The target is thioredoxin-dependent peroxiredoxin from Deinococcus hopiensis.

Target sequence: MAPNATPALQTGEPAPDFTALDENGRPVTLSSYRGRWVVLFFFPRASTSHCQMQARRFQALYPEFHLAHAAIAGVSVDPRHSQERFRSACQLSFPLVADADQAVSSAYGVLGEPMPEEDLPVTRRETFLISPEGHIAYRWEGVVPNVHADEVLDQLREMQGMPLLPRQRHREKERQPSSCLRNGCGFTAWCVERSKRKRAYR

Starting minibinder: GHEPYLEYFRNQLADVLVELEMDLTEQEMEGIREAIILTIERIGDVLDDNDFSEEEEAELMEVARRLFEALQRLMRMMEEARRRNQ

Folding the sequences together gives this model.
């Protein structure tokens, strides 16, 4: 995928730092994430069906991103109140940046053409994977909303290497998690359930 | 031998502990709760799938224990937040 006509951000370059407000009026500062991976996904408009599909899939995978030491943040030019409604509708655990002044979207080179019925530009659907050192590790320009979060997680895991230690990927599909954990058991009960599983496995 | 797993999960615990000091929304707390649960499950999977020394296993079990403590702390924070919203 070729960059846009202006000098586009390339893999290896520092990601432009920013501080902008999320849907709750709290500041989101990119450089505050140093030490963690950051998935920064830009979307055209809050609450549309494709944007909800994308955000919901990121939310469904949120624990996996967290396990991979990655934070997630969404960005669009929508005002705070629209982002707040979007977050609530999708029950998101990650912030949505209200980039109403377009500063973040402009810095990332993702502002699209203004829509004819609206005087405001919208952001293109692009995602940046930003390393713990603050550099662009990967950029997606052709996002398919319903599978994109899975794509990002796969790329992140591949770059890290460690979370993809082959569990003998041919061995089995799934190790049943302890059901007591999902029911609120404590550490001791969890240890007992593990001991039963190990005996049954032999 | 299996120091990369231990370092990996210790880093995950550290992330959780930092997050619990933040001013979190209820949705953010729910996301962290799910993340802690997944992490504990993954520790169990790693312990089941690998032959660790007794010392290595004890260290991973200690990380799991601390994650359980963090989970309990988070659930108390969530319960307190619900009471304040009355």
């Amino acid at each position: 995928m070729a960059p846009n006509a202006t000098p586009a951000l390339q893999t290896g370059e520092p990601a432009p730092d920013f501080t902008a407000l999320d849907e709750n009026g709290r500041p989101v500062t990119l450089s505050s994430y140093r030490g963690r991976w950051v998935v920064l996904f830009f979307f055209p408009r809050a609450s549309t069906s494709h944007c909800q599909m994308q955000a919901r899939r990121f939310q469904a995978l949120y624990p996996e991103f967290h396990l991979a030491h990655a934070a997630i943040a969404g960005v669009s030019v929508d005002p705070r109140h629209s982002q707040e409604r979007f977050r609530s509708a999708c029950q998101l655990s990650f912030p949505l940046v209200a980039d109403a002044d377009q500063a973040v979207s402009s810095a990332y080179g993702v502002l699209g053409e203004p829509m004819p019925e609206e005087d405001l530009p919208v952001t293109r659907r692009e995602t940046f994977l930003i390393s713990p050192e603050g550099h662009i590790a990967y950029r997606w320009e052709g996002v398919v909303p319903n599978v994109h979060a899975d794509e990002v997680l796969d790329q992140l895991r591949e770059m890290q290497g460690m979370p993809l230690l082959p569990r003998q990927r041919h061995r089995e599909k799934e190790r049943q998690p302890s059901s007591c954990l999902r029911n609120g058991c404590g550490f001791t009960a969890w240890c007992v359930e593990r001991s039963k599983r190990k005996r049954a496995y032999r | 031998g299996h120091e990369p797993y231990l370092e990996y999960f210790r880093n995950q615990l550290a992330d959780v502990l930092v997050e619990l000091e933040m001013d979190l929304t209820e949705q953010e707390m729910e996301g962290i709760r799910e993340a802690i649960i997944l992490t504990i499950e993954r520790i169990g999977d790693v312990l089941d799938d690998n032959d660790f020394s007794e010392e290595e296993e004890a260290e991973l079990m200690e990380v799991a224990r601390r994650l359980f403590e963090a989970l309990q702390r988070l659930m108390r924070m969530m319960e307190e937040a619900r009471r304040r919203n009355q």

Every structure and binding outcome described here comes from computation, and none from experiment.

## Mutant 1: N11->R

N11, in the binder's first helix, only grazes the target's H69. What does a longer, positively charged arginine do here?

Predicted binding is stronger, and this becomes the best design so far. R11 rests against H69 and hydrogen-bonds to the target backbone at G35, which suggests that the extra reach helps. Elsewhere, binder E34 meets target P63, and binder E57 forms a salt bridge with target K198.

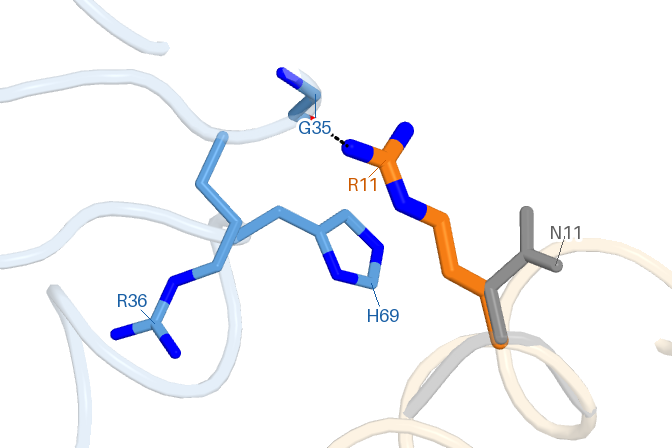
N11->R, with the old side chain in gray, the new one in orange, and target residues G35, R36 and H69 in blue. Each close-up shows one of several predicted models, with close polar atoms joined by dashes; the discussion ignores those that don't recur across predictions.

## Mutant 2: D49->W

In the binder's second helix, D49 makes glancing contact with target P166. How does a bulky tryptophan fare in its place?

The mutation is predicted to be very damaging and is dropped. W49 finds no lasting partner on the target. Trading a charge for a large, unpartnered ring may be costly, though the contacts do not explain so large a loss.

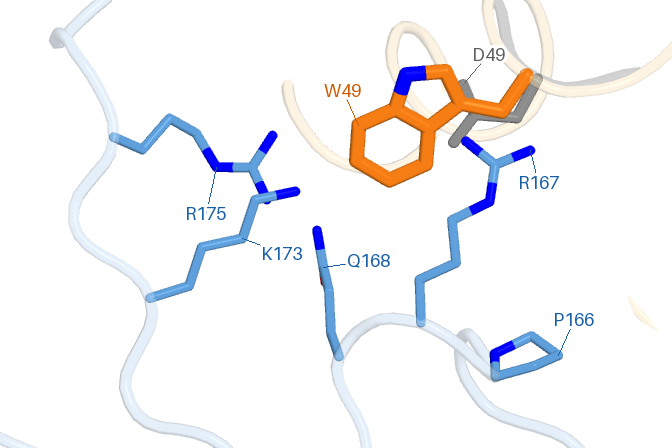
D49->W, shown with target residues P166, R167, Q168, K173 and R175.

## Mutant 3: R42->E

Binder R42, also in the second helix, forms a salt bridge with target E64 and lies against L67. What happens when its charge is reversed?

Predicted binding is much weaker, so arginine stays. E42 touches target R167 but gives up both earlier partners. The likely problem is that glutamate cannot pair with the negatively charged E64 and may be repelled by it.

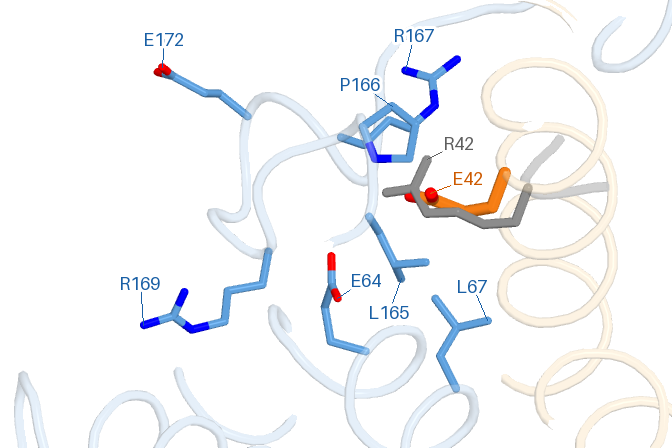
R42->E, with target residues including E64, L67 and R167.

## Mutant 4: Q27->V/G31->W

Early in the binder's second helix, Q27 leans on target Q91, and both Q27 and G31 make backbone hydrogen bonds to target S93. How does this patch respond to valine and tryptophan?

Together they are predicted to be strongly damaging, and neither is kept. W31 contacts target Y62 and hydrogen-bonds to S93, but V27 has no stable contact. Farther off, binder Y8 loses its hold on target L67 and H69. The large ring may shift the whole binder, although the two mutations are not tested separately.

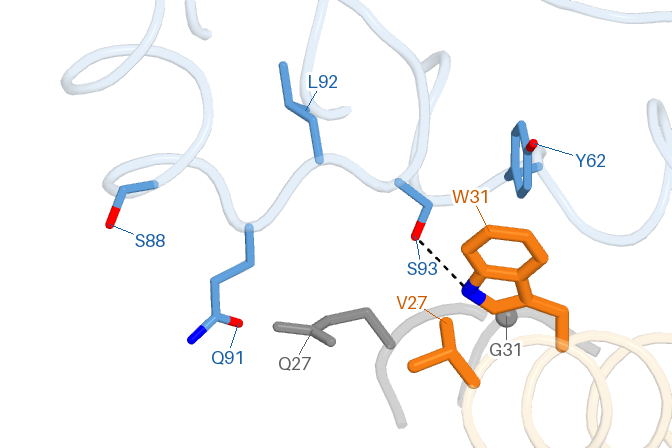
Q27->V/G31->W, with target residues Y62, S88, Q91, L92 and S93.

## Mutant 5: D15->L/G44->S

D15 in the binder's first helix hydrogen-bonds to target H69, while G44 in the second just brushes target W190 and R194. What comes of putting leucine and serine in their places?

The pair is predicted to be advantageous and joins R11 in the best design so far. L15 nestles against target R36 and H66. S44 sits against W190 and R194 and hydrogen-bonds to target R194 and R197. Leucine offers nonpolar surface and serine a small polar group suited to arginines, so either or both could account for the gain.

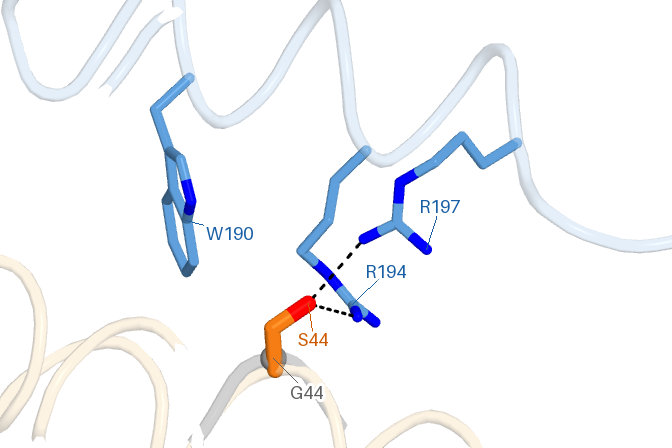
G44->S, with target residues W190, R194 and R197.

## Mutant 6: Q12->K/L47->F

The binder's first-helix Q12 hydrogen-bonds to target H66 and H69 and touches L67, and its second-helix L47 lies along target R194. What if they become lysine and phenylalanine?

Predicted binding is far weaker, and the mutant is set aside. No reliable binding arrangement emerges, so there are no new contacts to read. Lysine cannot accept hydrogen bonds as glutamine does, and phenylalanine is bulkier than leucine, but either explanation is a guess.

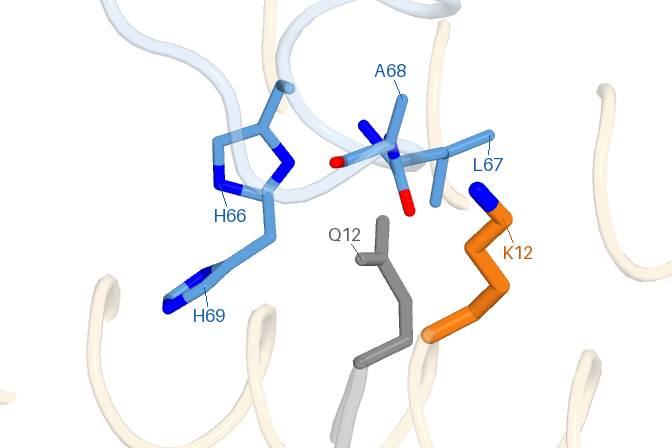
Q12->K, with target residues H66, L67, A68 and H69.

## Mutant 7: V16->A/R65->Y

V16 in the binder's first helix scarcely reaches target H66, and R65 in its third helix rests on target F187. What is the effect of shrinking one and making the other aromatic?

This combination is predicted to be highly damaging and is not carried forward. Y65 still meets F187, while A16 has no persistent target contact. Binder Y8 loses contacts with target L67 and H69, and binder Q12 loses a hydrogen bond to H66. These losses in the first helix hint that valine helps position it, but V16->A is not tested alone.

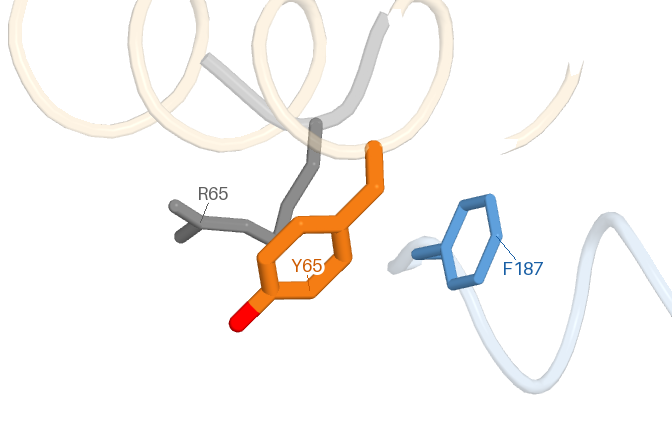
R65->Y, with target residue F187.

## Mutant 8: Y5->H/A35->F

Near the start of the binder, Y5 contacts target L164, while A35 in the second helix sits against target P63 and H66. How do histidine and phenylalanine compare?

With both in place, predicted binding is much weaker, so the earlier residues remain. The binder can no longer be placed on the target with confidence. A phenyl ring may not fit where alanine's methyl group sits, though losing the tyrosine could also matter.

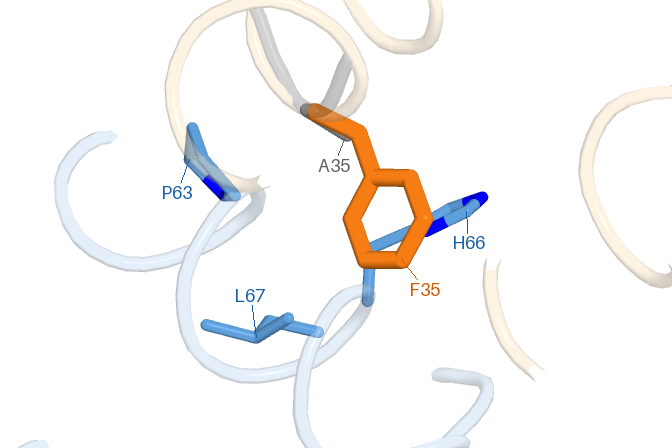
A35->F, laid onto the earlier design's pose, with target residues P63, H66 and L67.

## Mutant 9: D23->S/L38->P

D23, in a binder loop, lightly touches target R26. L38, midway along the second helix, fits against target P63, E64 and L67. What follows from substituting serine and proline?

The mutant is predicted to be severely damaging and is discarded, with no trustworthy model of the complex. Proline is the likelier cause, since it lacks the backbone NH that a helix needs and cannot match leucine's reach. A contribution from serine cannot be excluded.

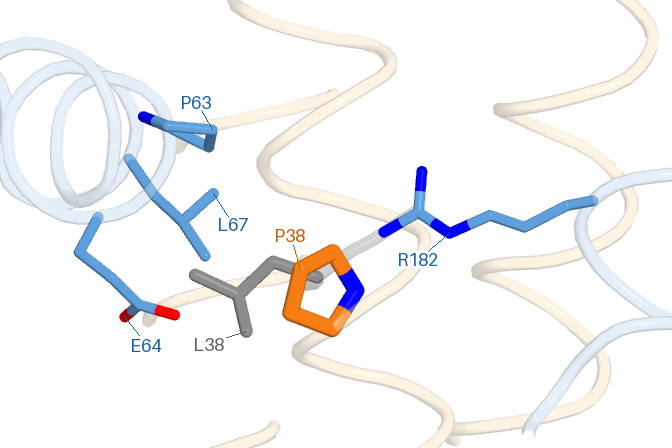
L38->P, with target residues P63, E64, L67 and R182.

## Mutant 10: F68->A

F68, in the binder's third helix, contacts target L181, G186, F187 and W190. What happens without its ring?

The mutation is predicted to be tolerated, with no real gain, so the best design so far keeps F68. A68 touches only F187. Meanwhile, binder Y8 and R33 gain hydrogen bonds to target H69 and R182, respectively, and binder E41 loses a salt bridge to R182. These shifts may compensate, or the ring may contribute less than its contacts suggest.

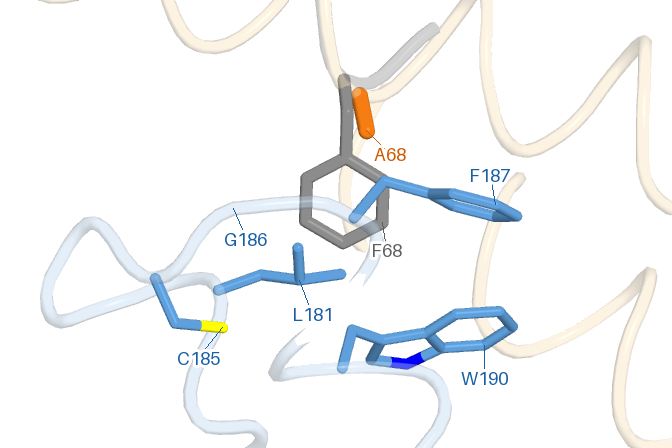
F68->A, with target residues L181, C185, G186, F187 and W190.

## Mutant 11: Q12->S

Binder Q12 still hydrogen-bonds to target H66 and H69 and lies against H66 and L67. How does a shorter polar side chain do?

Serine is predicted to be advantageous and is added to the best design so far. S12 hydrogen-bonds to H69 through both its side chain and its backbone, and binder Y8 gains a backbone hydrogen bond to the same histidine. The smaller residue plausibly lets H69 settle closer to the first helix.

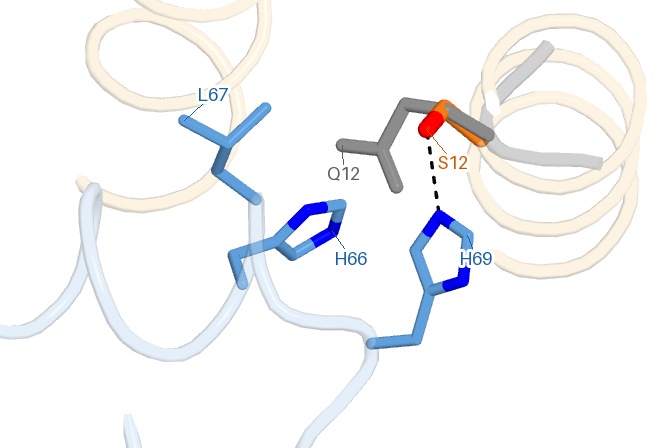
Q12->S, with target residues H66, L67 and H69.

## Mutant 12: D45->Q

In the binder's second helix, D45 has only marginal contact with target Q168. Does a longer, neutral glutamine change anything?

Predicted binding is about the same, and D45 is retained. Q45 makes no consistent contact with the target, suggesting that this position adds little to the interface with either residue.

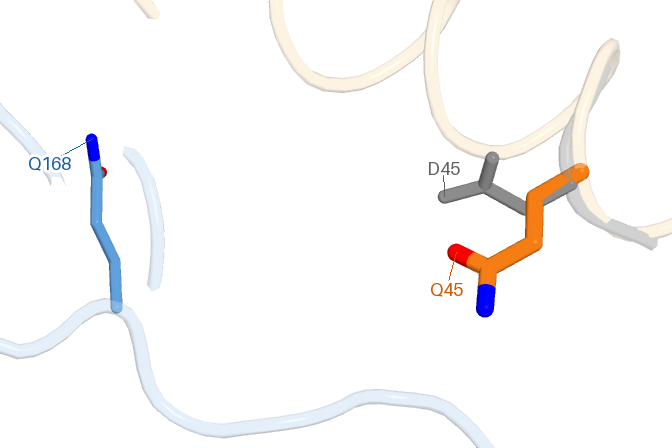
D45->Q, with target residue Q168.

## Mutant 13: R65->F

Binder R65 lies against target F187. What does phenylalanine do there, with no accompanying mutation?

The swap is predicted to be tolerated but brings no clear benefit, so it is not adopted. F65 contacts F187 as arginine does. A ring and arginine's long side chain probably offer comparable surfaces, which adds to the suspicion of V16->A in the earlier pair, without clearing tyrosine.

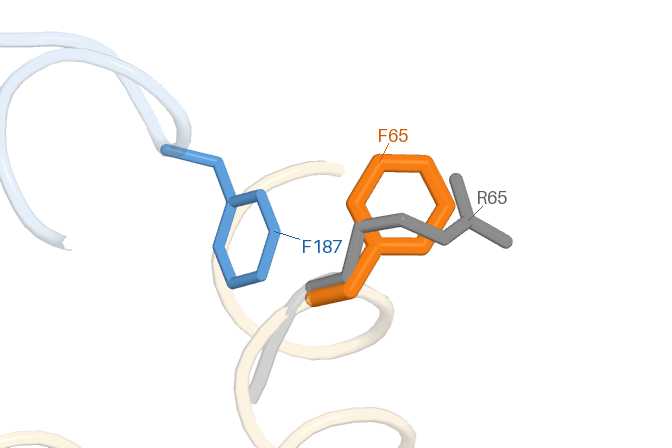
R65->F, with target residue F187.

## Mutant 14: L15->M

Binder L15 sits against target R36 and H66. How does the more flexible methionine compare?

It leaves predicted binding essentially unchanged, and leucine stays. M15 keeps both partners and also reaches target H69. Either nonpolar side chain seems to cover this patch adequately, and the added contact brings no evident advantage.

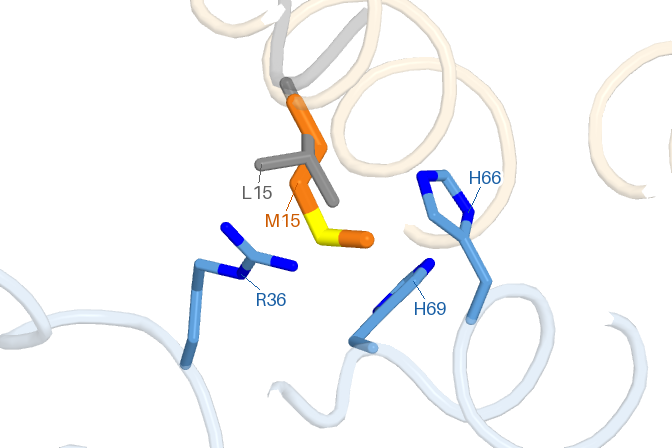
L15->M, with target residues R36, H66 and H69.

## Mutant 15: R65->L

Back in the third helix, binder R65 still rests on target F187. What about leucine, which has neither a charge nor a ring?

Leucine is predicted to be tolerated, with little difference either way, and R65 remains. L65 also contacts F187, so this site appears to accept several side chains that supply some nonpolar surface.

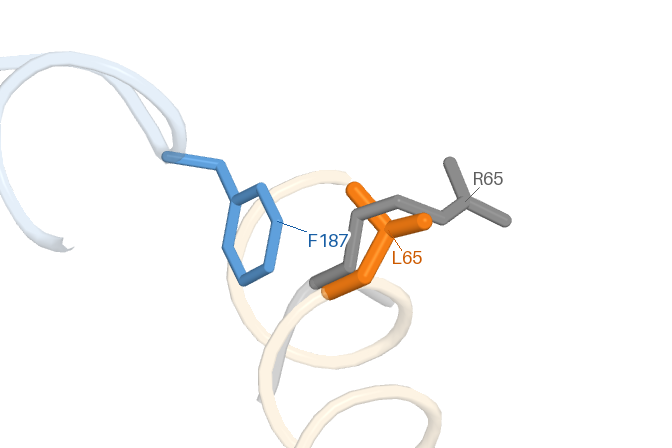
R65->L, with target residue F187.

## The resulting design

The best design overall carries N11->R/Q12->S/D15->L/G44->S. Its predicted binding is much stronger than that of the starting design, and its interface is modelled with confidence.

Final sequence: GHEPYLEYFRRSLALVLVELEMDLTEQEMEGIREAIILTIERISDVLDDNDFSEEEEAELMEVARRLFEALQRLMRMMEEARRRNQ

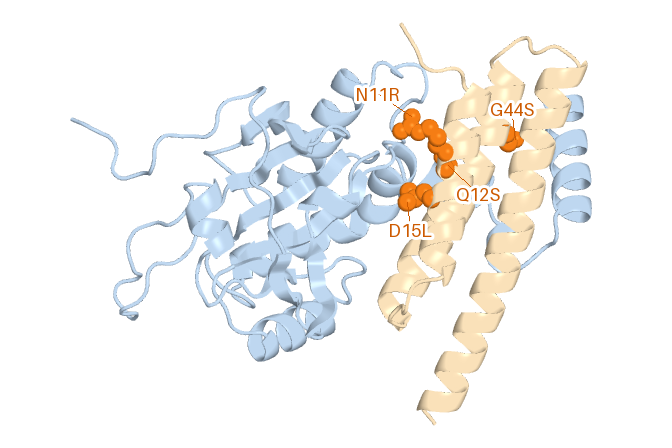
The final complex, with the target in pale blue, the binder in pale orange, and the side chains that differ from the start as orange spheres.

## What this target wants from a binder

Along the binder's first helix, the predictions favor close engagement with target H66, L67 and H69. That means Y8, a long arginine at 11, a small polar serine at 12, and leucine or methionine at 15, with E19 pairing with target R36. Both mutants in which Y8 is seen to lose contacts have much weaker predicted binding.

On the second helix, the favored design places small A35 and nonpolar L38 against the target patch around P63, and keeps a positive charge at 42 opposite target E64. Farther along, S44, L47 and D48 meet target W190, R194 and R197 with a small hydroxyl group, nonpolar surface and a negative charge. The predicted benefit of S44 is known only in combination with L15.

The third helix covers target F187 and W190 but looks more forgiving where tested: arginine, phenylalanine or leucine serves at 65, and alanine can replace F68.

The predictions argue against glutamate at binder position 42 and tryptophan at 49. Less certainly, because each comes paired with another mutation, they also disfavor bulky rings at 31 and 35, proline at 38, lysine at 12 and alanine at 16.